Client: A lone histidine sits in a loop beside a patch of helix and strand residues on my target, a DUF1330 domain-containing protein from Pseudomonadota. What does this site want from a nanobody?

Target: MNNPALFVAEFEISDAEGMTPYLTQIGATLEPFGGRLVSLDHNVVSLEGDTVKGGMAVIAFDDMEKAQAWYHSAAYQAIIPIRQKAARTRAYIIDGLAQ

Starting nanobody: QVQLVESGGALVQPGGSLRLSCAASGFSIRLYIIRWYRQAPGKEREWVAAIIPFIGVKTYEDSVKGRFTISRDDARNTVYLQMNSLKPEDTAVYYCAATRLFGPVDPSDDGPPGHWGQGTQVTVSS

This is the structural model for those sequences.
């Protein structure tokens, strides 16, 4: 039984055109690791605590090993600078519940 | 099933205008990159324009910049290509293609085309 893992990113895009190469390339980096986009949204509804000022992305993987291997993969690491230049990001991976 | 259907192609005079439609069924275009391509007889298919979902960025091949405008209507699940100041060299079959943002990449391709439409003929002739 695999416990799925979720990569969660909060991001505030400052350069939409500069973000484009990241958005068009990230899919190729996810495919070998089975990453699947769960949510991508700019209209986060803040309820309690500090306000989410930008958008959020959630990407699911079959397990924590796959999620971490993706993040540290050569392919993904190569496009991280594109994202970091175009957006402020806070990202983390959490365990999901077994289905 | 999953389909893209292009429409709006016609015979027009030089200087004329047309609006092409790319209507999607079986999936929502909300998170898809939509690209227009065209192919003249005996030539390779060439990229014309793209619209990136989420951020809304539009890009164009140099020869159509300023004359063509890509747009999307998520409620109608449709992407448009407004073509103004048409020239004989714009004569081609126009195709739309959809690639899911963050989705799998077709391994036979330099870019990530996913779903192709069937095409619509544009002919610019006096």

Consultant: Every structure and binding effect we discuss is a computed prediction, not a measurement. Numbering is sequential along each chain, with no antibody scheme. In the starting design, our first reference, CDR2's Phe54 meets that histidine, target His42, while CDR3's Phe102 lies among target leucines and isoleucines.

Client: What do D106S and P107L in CDR3 do?

Consultant: They are predicted to impair binding. Neither position holds a steady contact before or after, but the pose shifts, and other binder residues lose their contacts with target Thr20, Thr24 and Ile59.

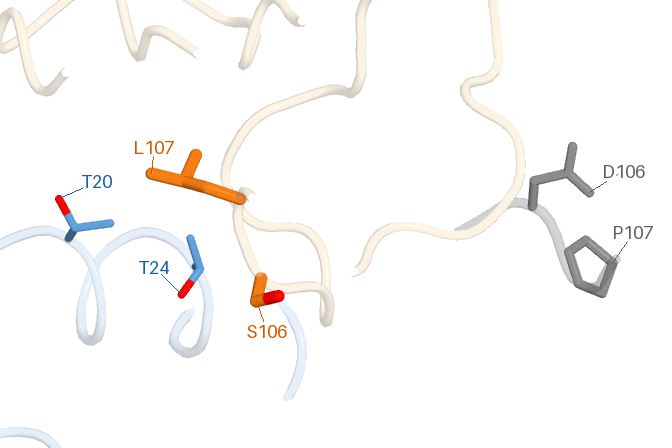
D106S and P107L with target Thr20 and Thr24, showing old side chains in gray, new ones in orange and target residues in blue. Each close-up shows one of several predicted models, with close polar atoms joined by dashes; the text counts only contacts that most of the models share.

Client: And V57E in CDR2 with L101W in CDR3?

Consultant: This mutant is a far poorer predicted binder, with no reliable pose. Val57 touches target Ala16 and Glu17, and Leu101 meets target Leu23, so charge repulsion or crowding may be responsible.

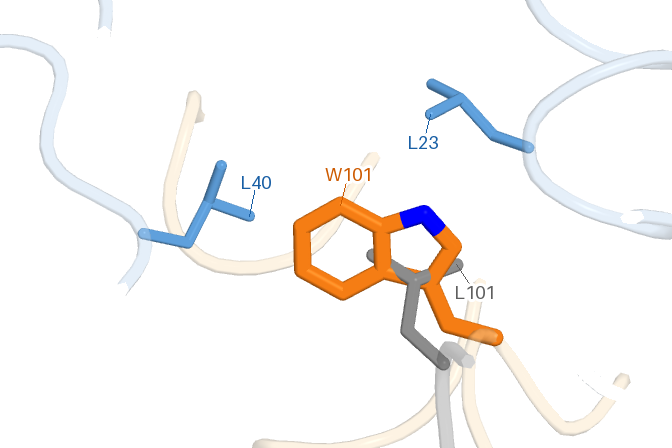
L101W with target Leu23 and Leu40.

Client: F102H and V105K?

Consultant: They are predicted to impair binding severely, and the placement becomes uncertain. Phe102's hydrophobic surroundings probably suit histidine poorly, while lysine puts a charge where Val105 meets target Ala28.

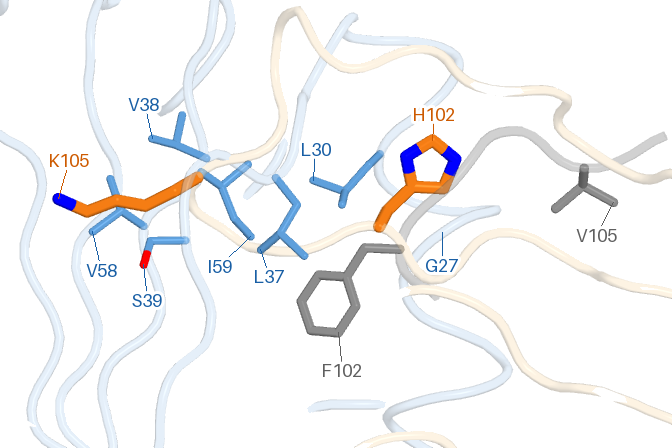
F102H and V105K overlaid on the reference pose, with target residues including Leu30, Leu37 and Ile59.

Client: How about I52T, F54G and P104T?

Consultant: They give a much poorer predicted binder that cannot be placed reliably. Glycine removes the ring lying against target Phe11, Leu40, Asp41 and His42. The threonines replace residues touching target Thr20 and Glu31, so blame may be shared.

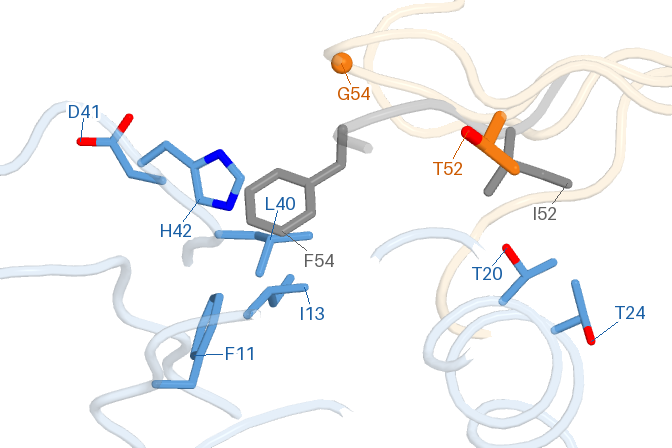
F54G and I52T overlaid on the reference pose, with target residues including Phe11, Thr20 and His42.

Client: V105S, D106S and P113N, all in CDR3?

Consultant: These are predicted to improve binding, and the mutant becomes the reference. Val105's contact with target Ala28 goes and none of the new residues gains a steady partner, so the contacts don't explain it.

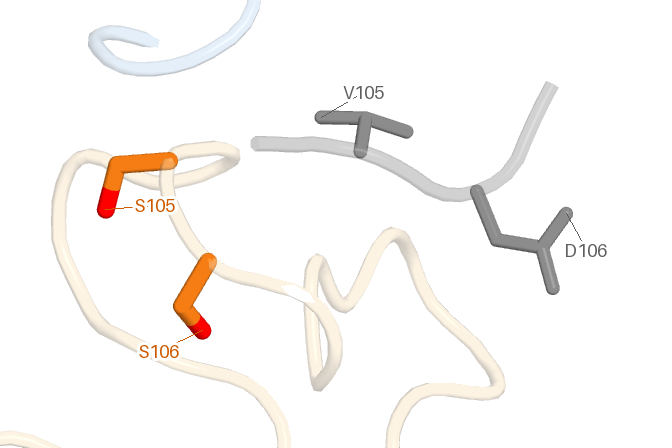
V105S and D106S, with no target residue close enough to draw.

Client: L31T in CDR1 with P107L?

Consultant: That is a poorer predicted binder. Leu31 rests on target Leu40 in the reference, and the shorter threonine loses this hydrophobic contact. Position 107 has no steady partner either way.

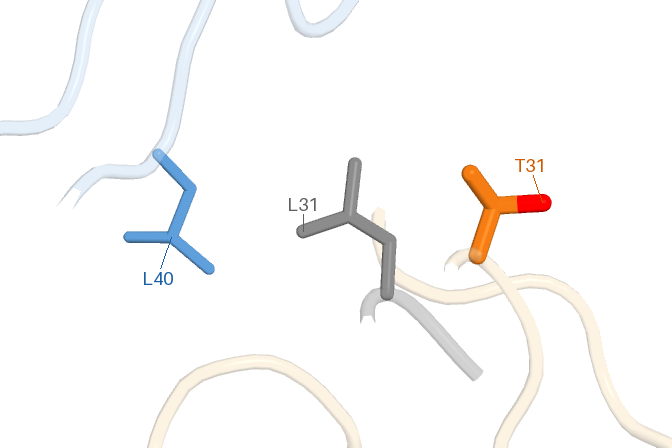
L31T with target Leu40.

Client: What about L31T, P107L and S108R?

Consultant: Together they are predicted to impair binding greatly. None of the new residues engages the target steadily. Position 31 again loses target Leu40, while Phe54 loses target Asp41 and Phe102 loses target Leu30.

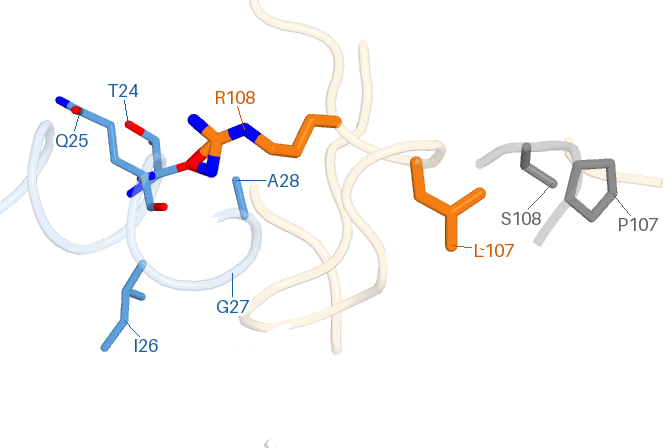
S108R and P107L with target Thr24 through Ala28.

Client: And only P107L and S108R?

Consultant: Predicted binding is about unchanged, so the reference stays. Neither position makes steady contact, though Ile55 gains target Thr20. The previous mutant differs only by L31T, which therefore appears costly in that combination.

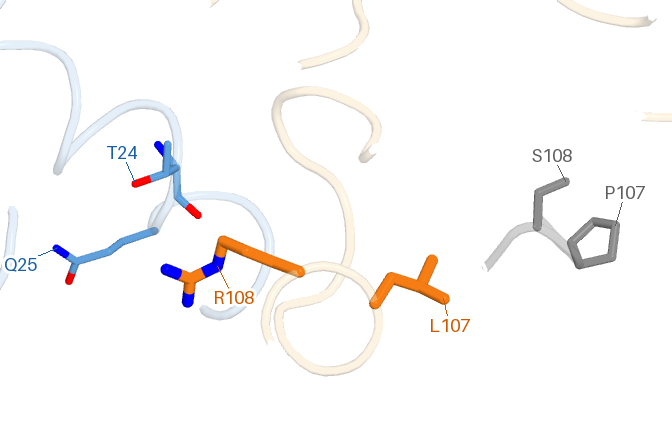
S108R and P107L with target Thr24 and Gln25.

Client: L101Q with P104S?

Consultant: A far poorer predicted binder results, without a dependable pose. Leu101 only grazes target Leu23, Leu37 and Leu40, and Pro104 leans on target Glu31. Hydrophobic cover or proline's stiffness may matter more than those modest contacts suggest.

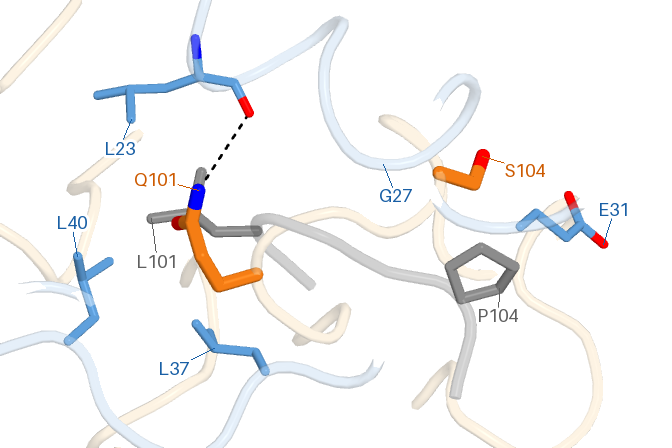
L101Q and P104S with target residues including Leu23, Glu31 and Leu37.

Client: F54L and V57T?

Consultant: They are predicted to impair binding sharply. Leu54 keeps only target Leu40, losing the ring's other partners and a backbone hydrogen bond to target His42. Thr57 trades target Glu17 for a hydrogen bond to target Thr20, apparently too little compensation.

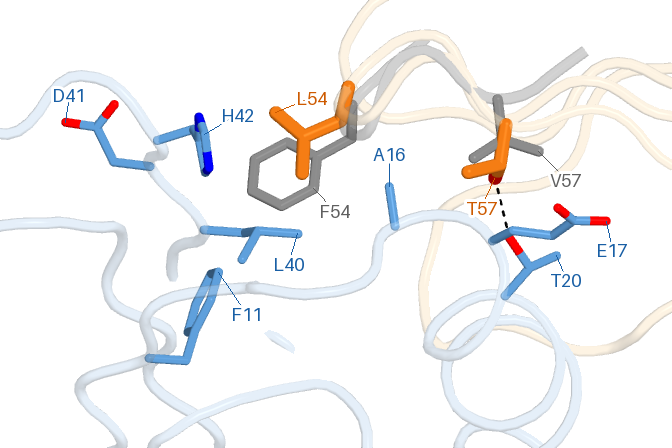
F54L and V57T with target residues including Phe11, Thr20, Leu40 and His42.

Client: I55Q and V57W, both in CDR2?

Consultant: This is a much poorer predicted binder, and its pose is unresolved. Ile55 and Val57 cover Ala16, Glu17 and Leu23 on the target's helical face, where added polarity or bulk may fit badly.

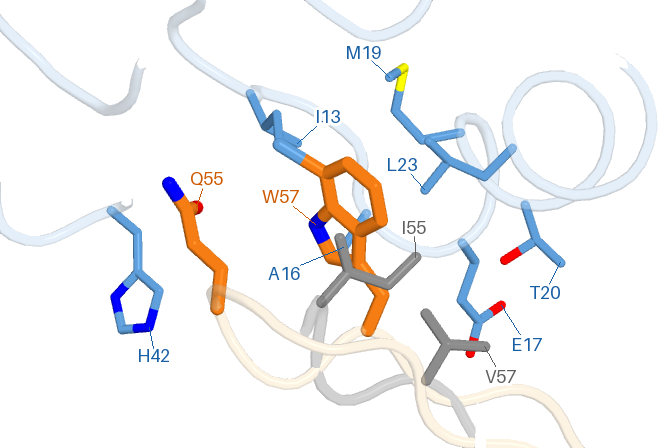
I55Q and V57W with target residues including Ala16, Glu17 and Leu23.

Client: What happens with I52L and F102W?

Consultant: Predicted binding stays roughly level, and the reference stands. Leu52 keeps target Thr20 and adds Thr24. Trp102 hydrogen-bonds to target Leu23's backbone and reaches Gly27, but gives up target Leu40 and Ile59. Gains and losses may cancel.

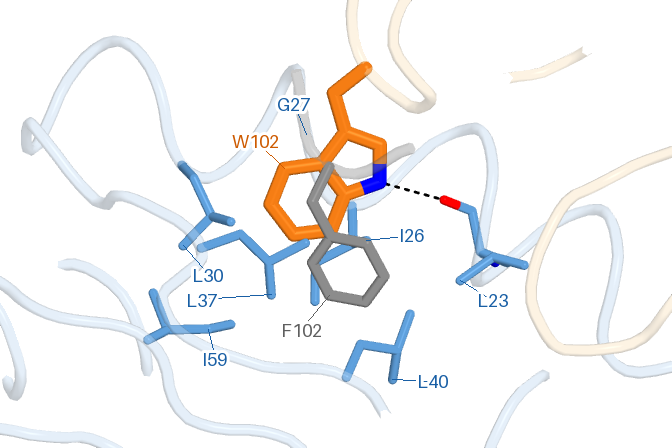
F102W with target residues including Leu23, Ile26, Gly27 and Leu37.

Client: R30S in CDR1 with P107L?

Consultant: The pair is predicted to impair binding heavily. Arg30 forms a salt bridge with target Asp41 and a hydrogen bond to target Leu40's backbone; serine makes neither. That loss is the likelier cause, since position 107 has no steady contact, although Leu31, Ile52 and Val57 of the binder also shed contacts.

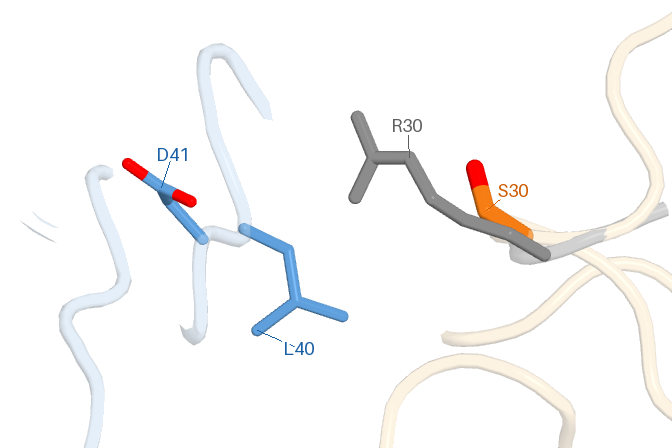
R30S with target Leu40 and Asp41.

Client: L31T with CDR3's G114D?

Consultant: This is a better predicted binder and our new reference. Here Thr31 keeps target Leu40 and adds Leu37, while position 114 remains without a steady partner. Threonine's fit seems to depend on context, and neither mutation earns sole credit.

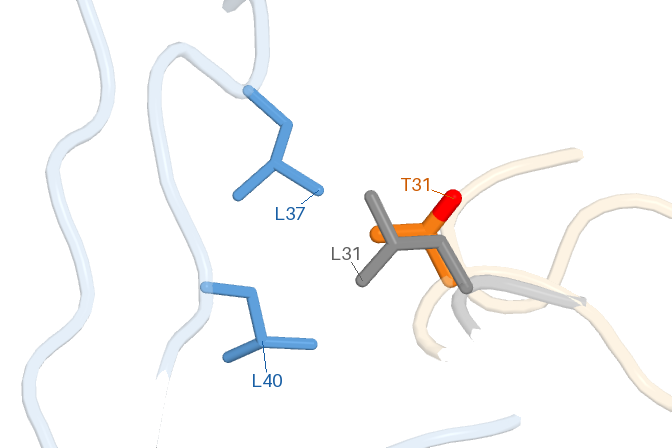
L31T with target Leu37 and Leu40.

Client: F54L and F102I?

Consultant: They are predicted to impair binding. Leu54 loses target Phe11 and Asp41, Ile102 loses target Leu23 and Leu40, and CDR1 loosens. Smaller aliphatic side chains probably underfill the rings' spaces, despite new CDR3 contacts with target Thr24.

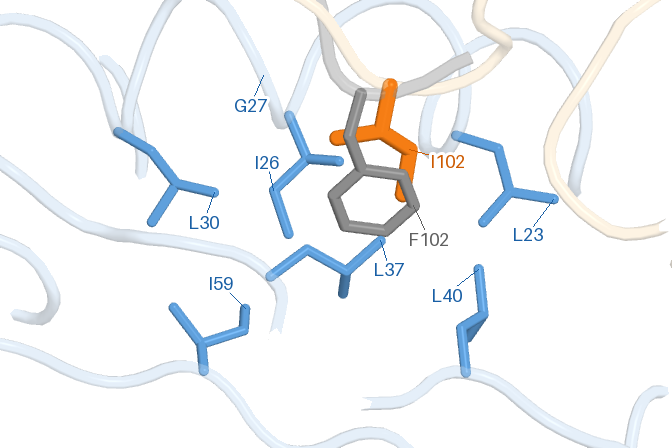
F102I with target residues including Leu23, Ile26, Leu37 and Leu40.

Client: I33V in CDR1 with G103R in CDR3?

Consultant: That mutant is a far poorer predicted binder. Val33 loses a faint contact with target Thr24, and Arg103, like glycine, merely brushes target Gly27 and Ala28. The damage may be indirect, as Arg30 and Thr31 both release target Leu40.

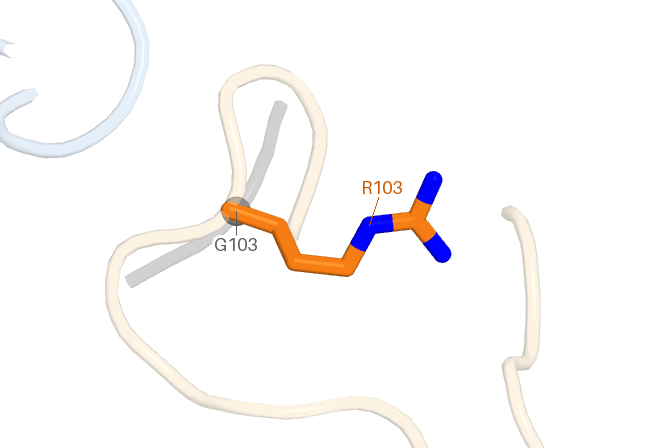
G103R, with no target residue near enough to draw.

Client: P53V and G56D in CDR2?

Consultant: They are predicted to improve binding, and both enter the reference. Neither position touches the target steadily, before or after. Pro104 gains target Glu31 and Pro107 gains target Thr24, while Ile55 leaves target Thr20. The loops may settle differently, but direct contacts offer no explanation.

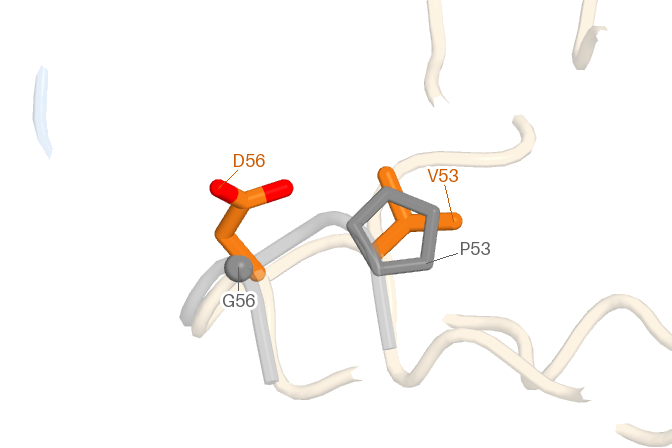
P53V and G56D, with no target residue within drawing range.

Client: I52N, F54Y and S106Q?

Consultant: These make a much poorer predicted binder. Asn52 hydrogen-bonds to target Thr20 and Tyr54 to target Asp41's backbone, but the ring leaves target Phe11. Gln106 drops serine's faint contacts, and Arg30 loses its bond to target Leu40. New hydrogen bonds may not repay the cost of burying polar groups.

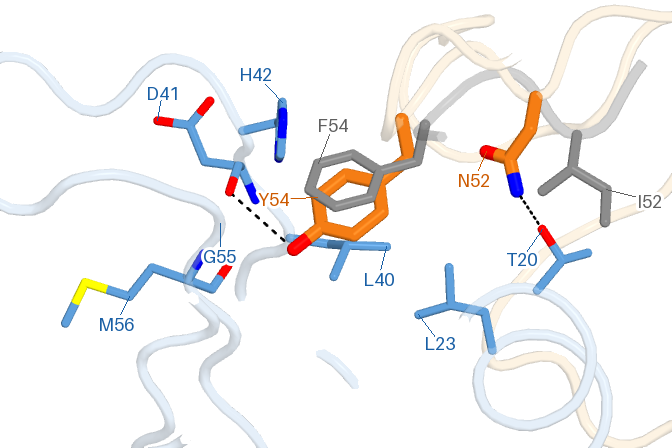
F54Y and I52N with target residues including Thr20, Asp41 and His42.

Client: I55F with F102W?

Consultant: The combination is predicted to impair binding. Phe55 leaves target Ala16 and reaches Phe11, Ile13 and Leu40, while Trp102 bonds to target Leu23's backbone but loses target Leu30 and Ile59. The pose shifts and Phe54 loses target Phe11, suggesting that the neighboring rings compete.

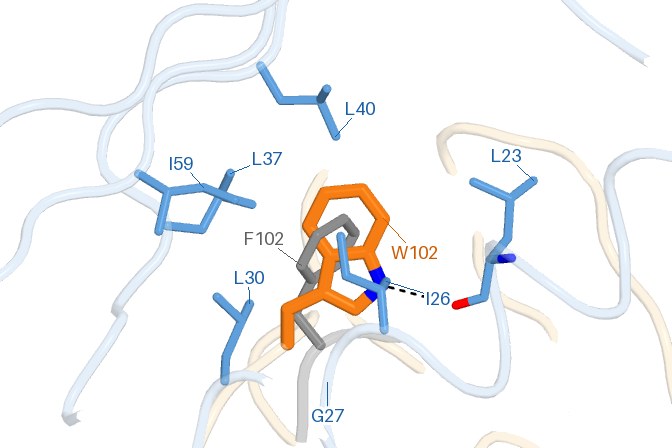
F102W with target residues including Leu23, Leu30, Leu37 and Ile59.

Client: Which design comes out best?

Consultant: The one carrying L31T, P53V, G56D, V105S, D106S, P113N and G114D. It is a far better predicted binder than the start, with a confidently modelled interface.

Final nanobody: QVQLVESGGALVQPGGSLRLSCAASGFSIRTYIIRWYRQAPGKEREWVAAIIVFIDVKTYEDSVKGRFTISRDDARNTVYLQMNSLKPEDTAVYYCAATRLFGPSSPSDDGPNDHWGQGTQVTVSS

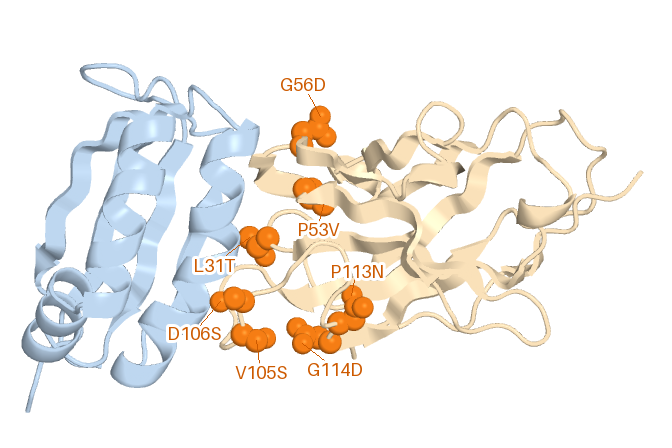
The final complex, with the target pale blue, the binder pale orange and side chains differing from the start as orange spheres.

Client: So what does this target want?

Consultant: The predictions favor two aromatic anchors: Phe54 against target Phe11 and Leu40 through His42, and Phe102 among target Leu23, Ile26, Leu30, Leu37 and Ile59. Tryptophan at 102 is tolerated alongside I52L, without gain. They also favor Arg30 pairing with target Asp41, aliphatic side chains at binder positions 52, 55, 57 and 101 along the helical face, and Gly103 and Pro104 beside target Ala28 and Glu31. At binder position 31, keeping contact with target Leu40 seems to matter more than choosing leucine or threonine.

The predicted gains come from grouped mutations mostly outside that core. Avoid shrinking the anchors, removing the arginine, or putting polar, charged or bulky residues into the aliphatic contacts, bearing in mind that each warning rests on mutations made in combination.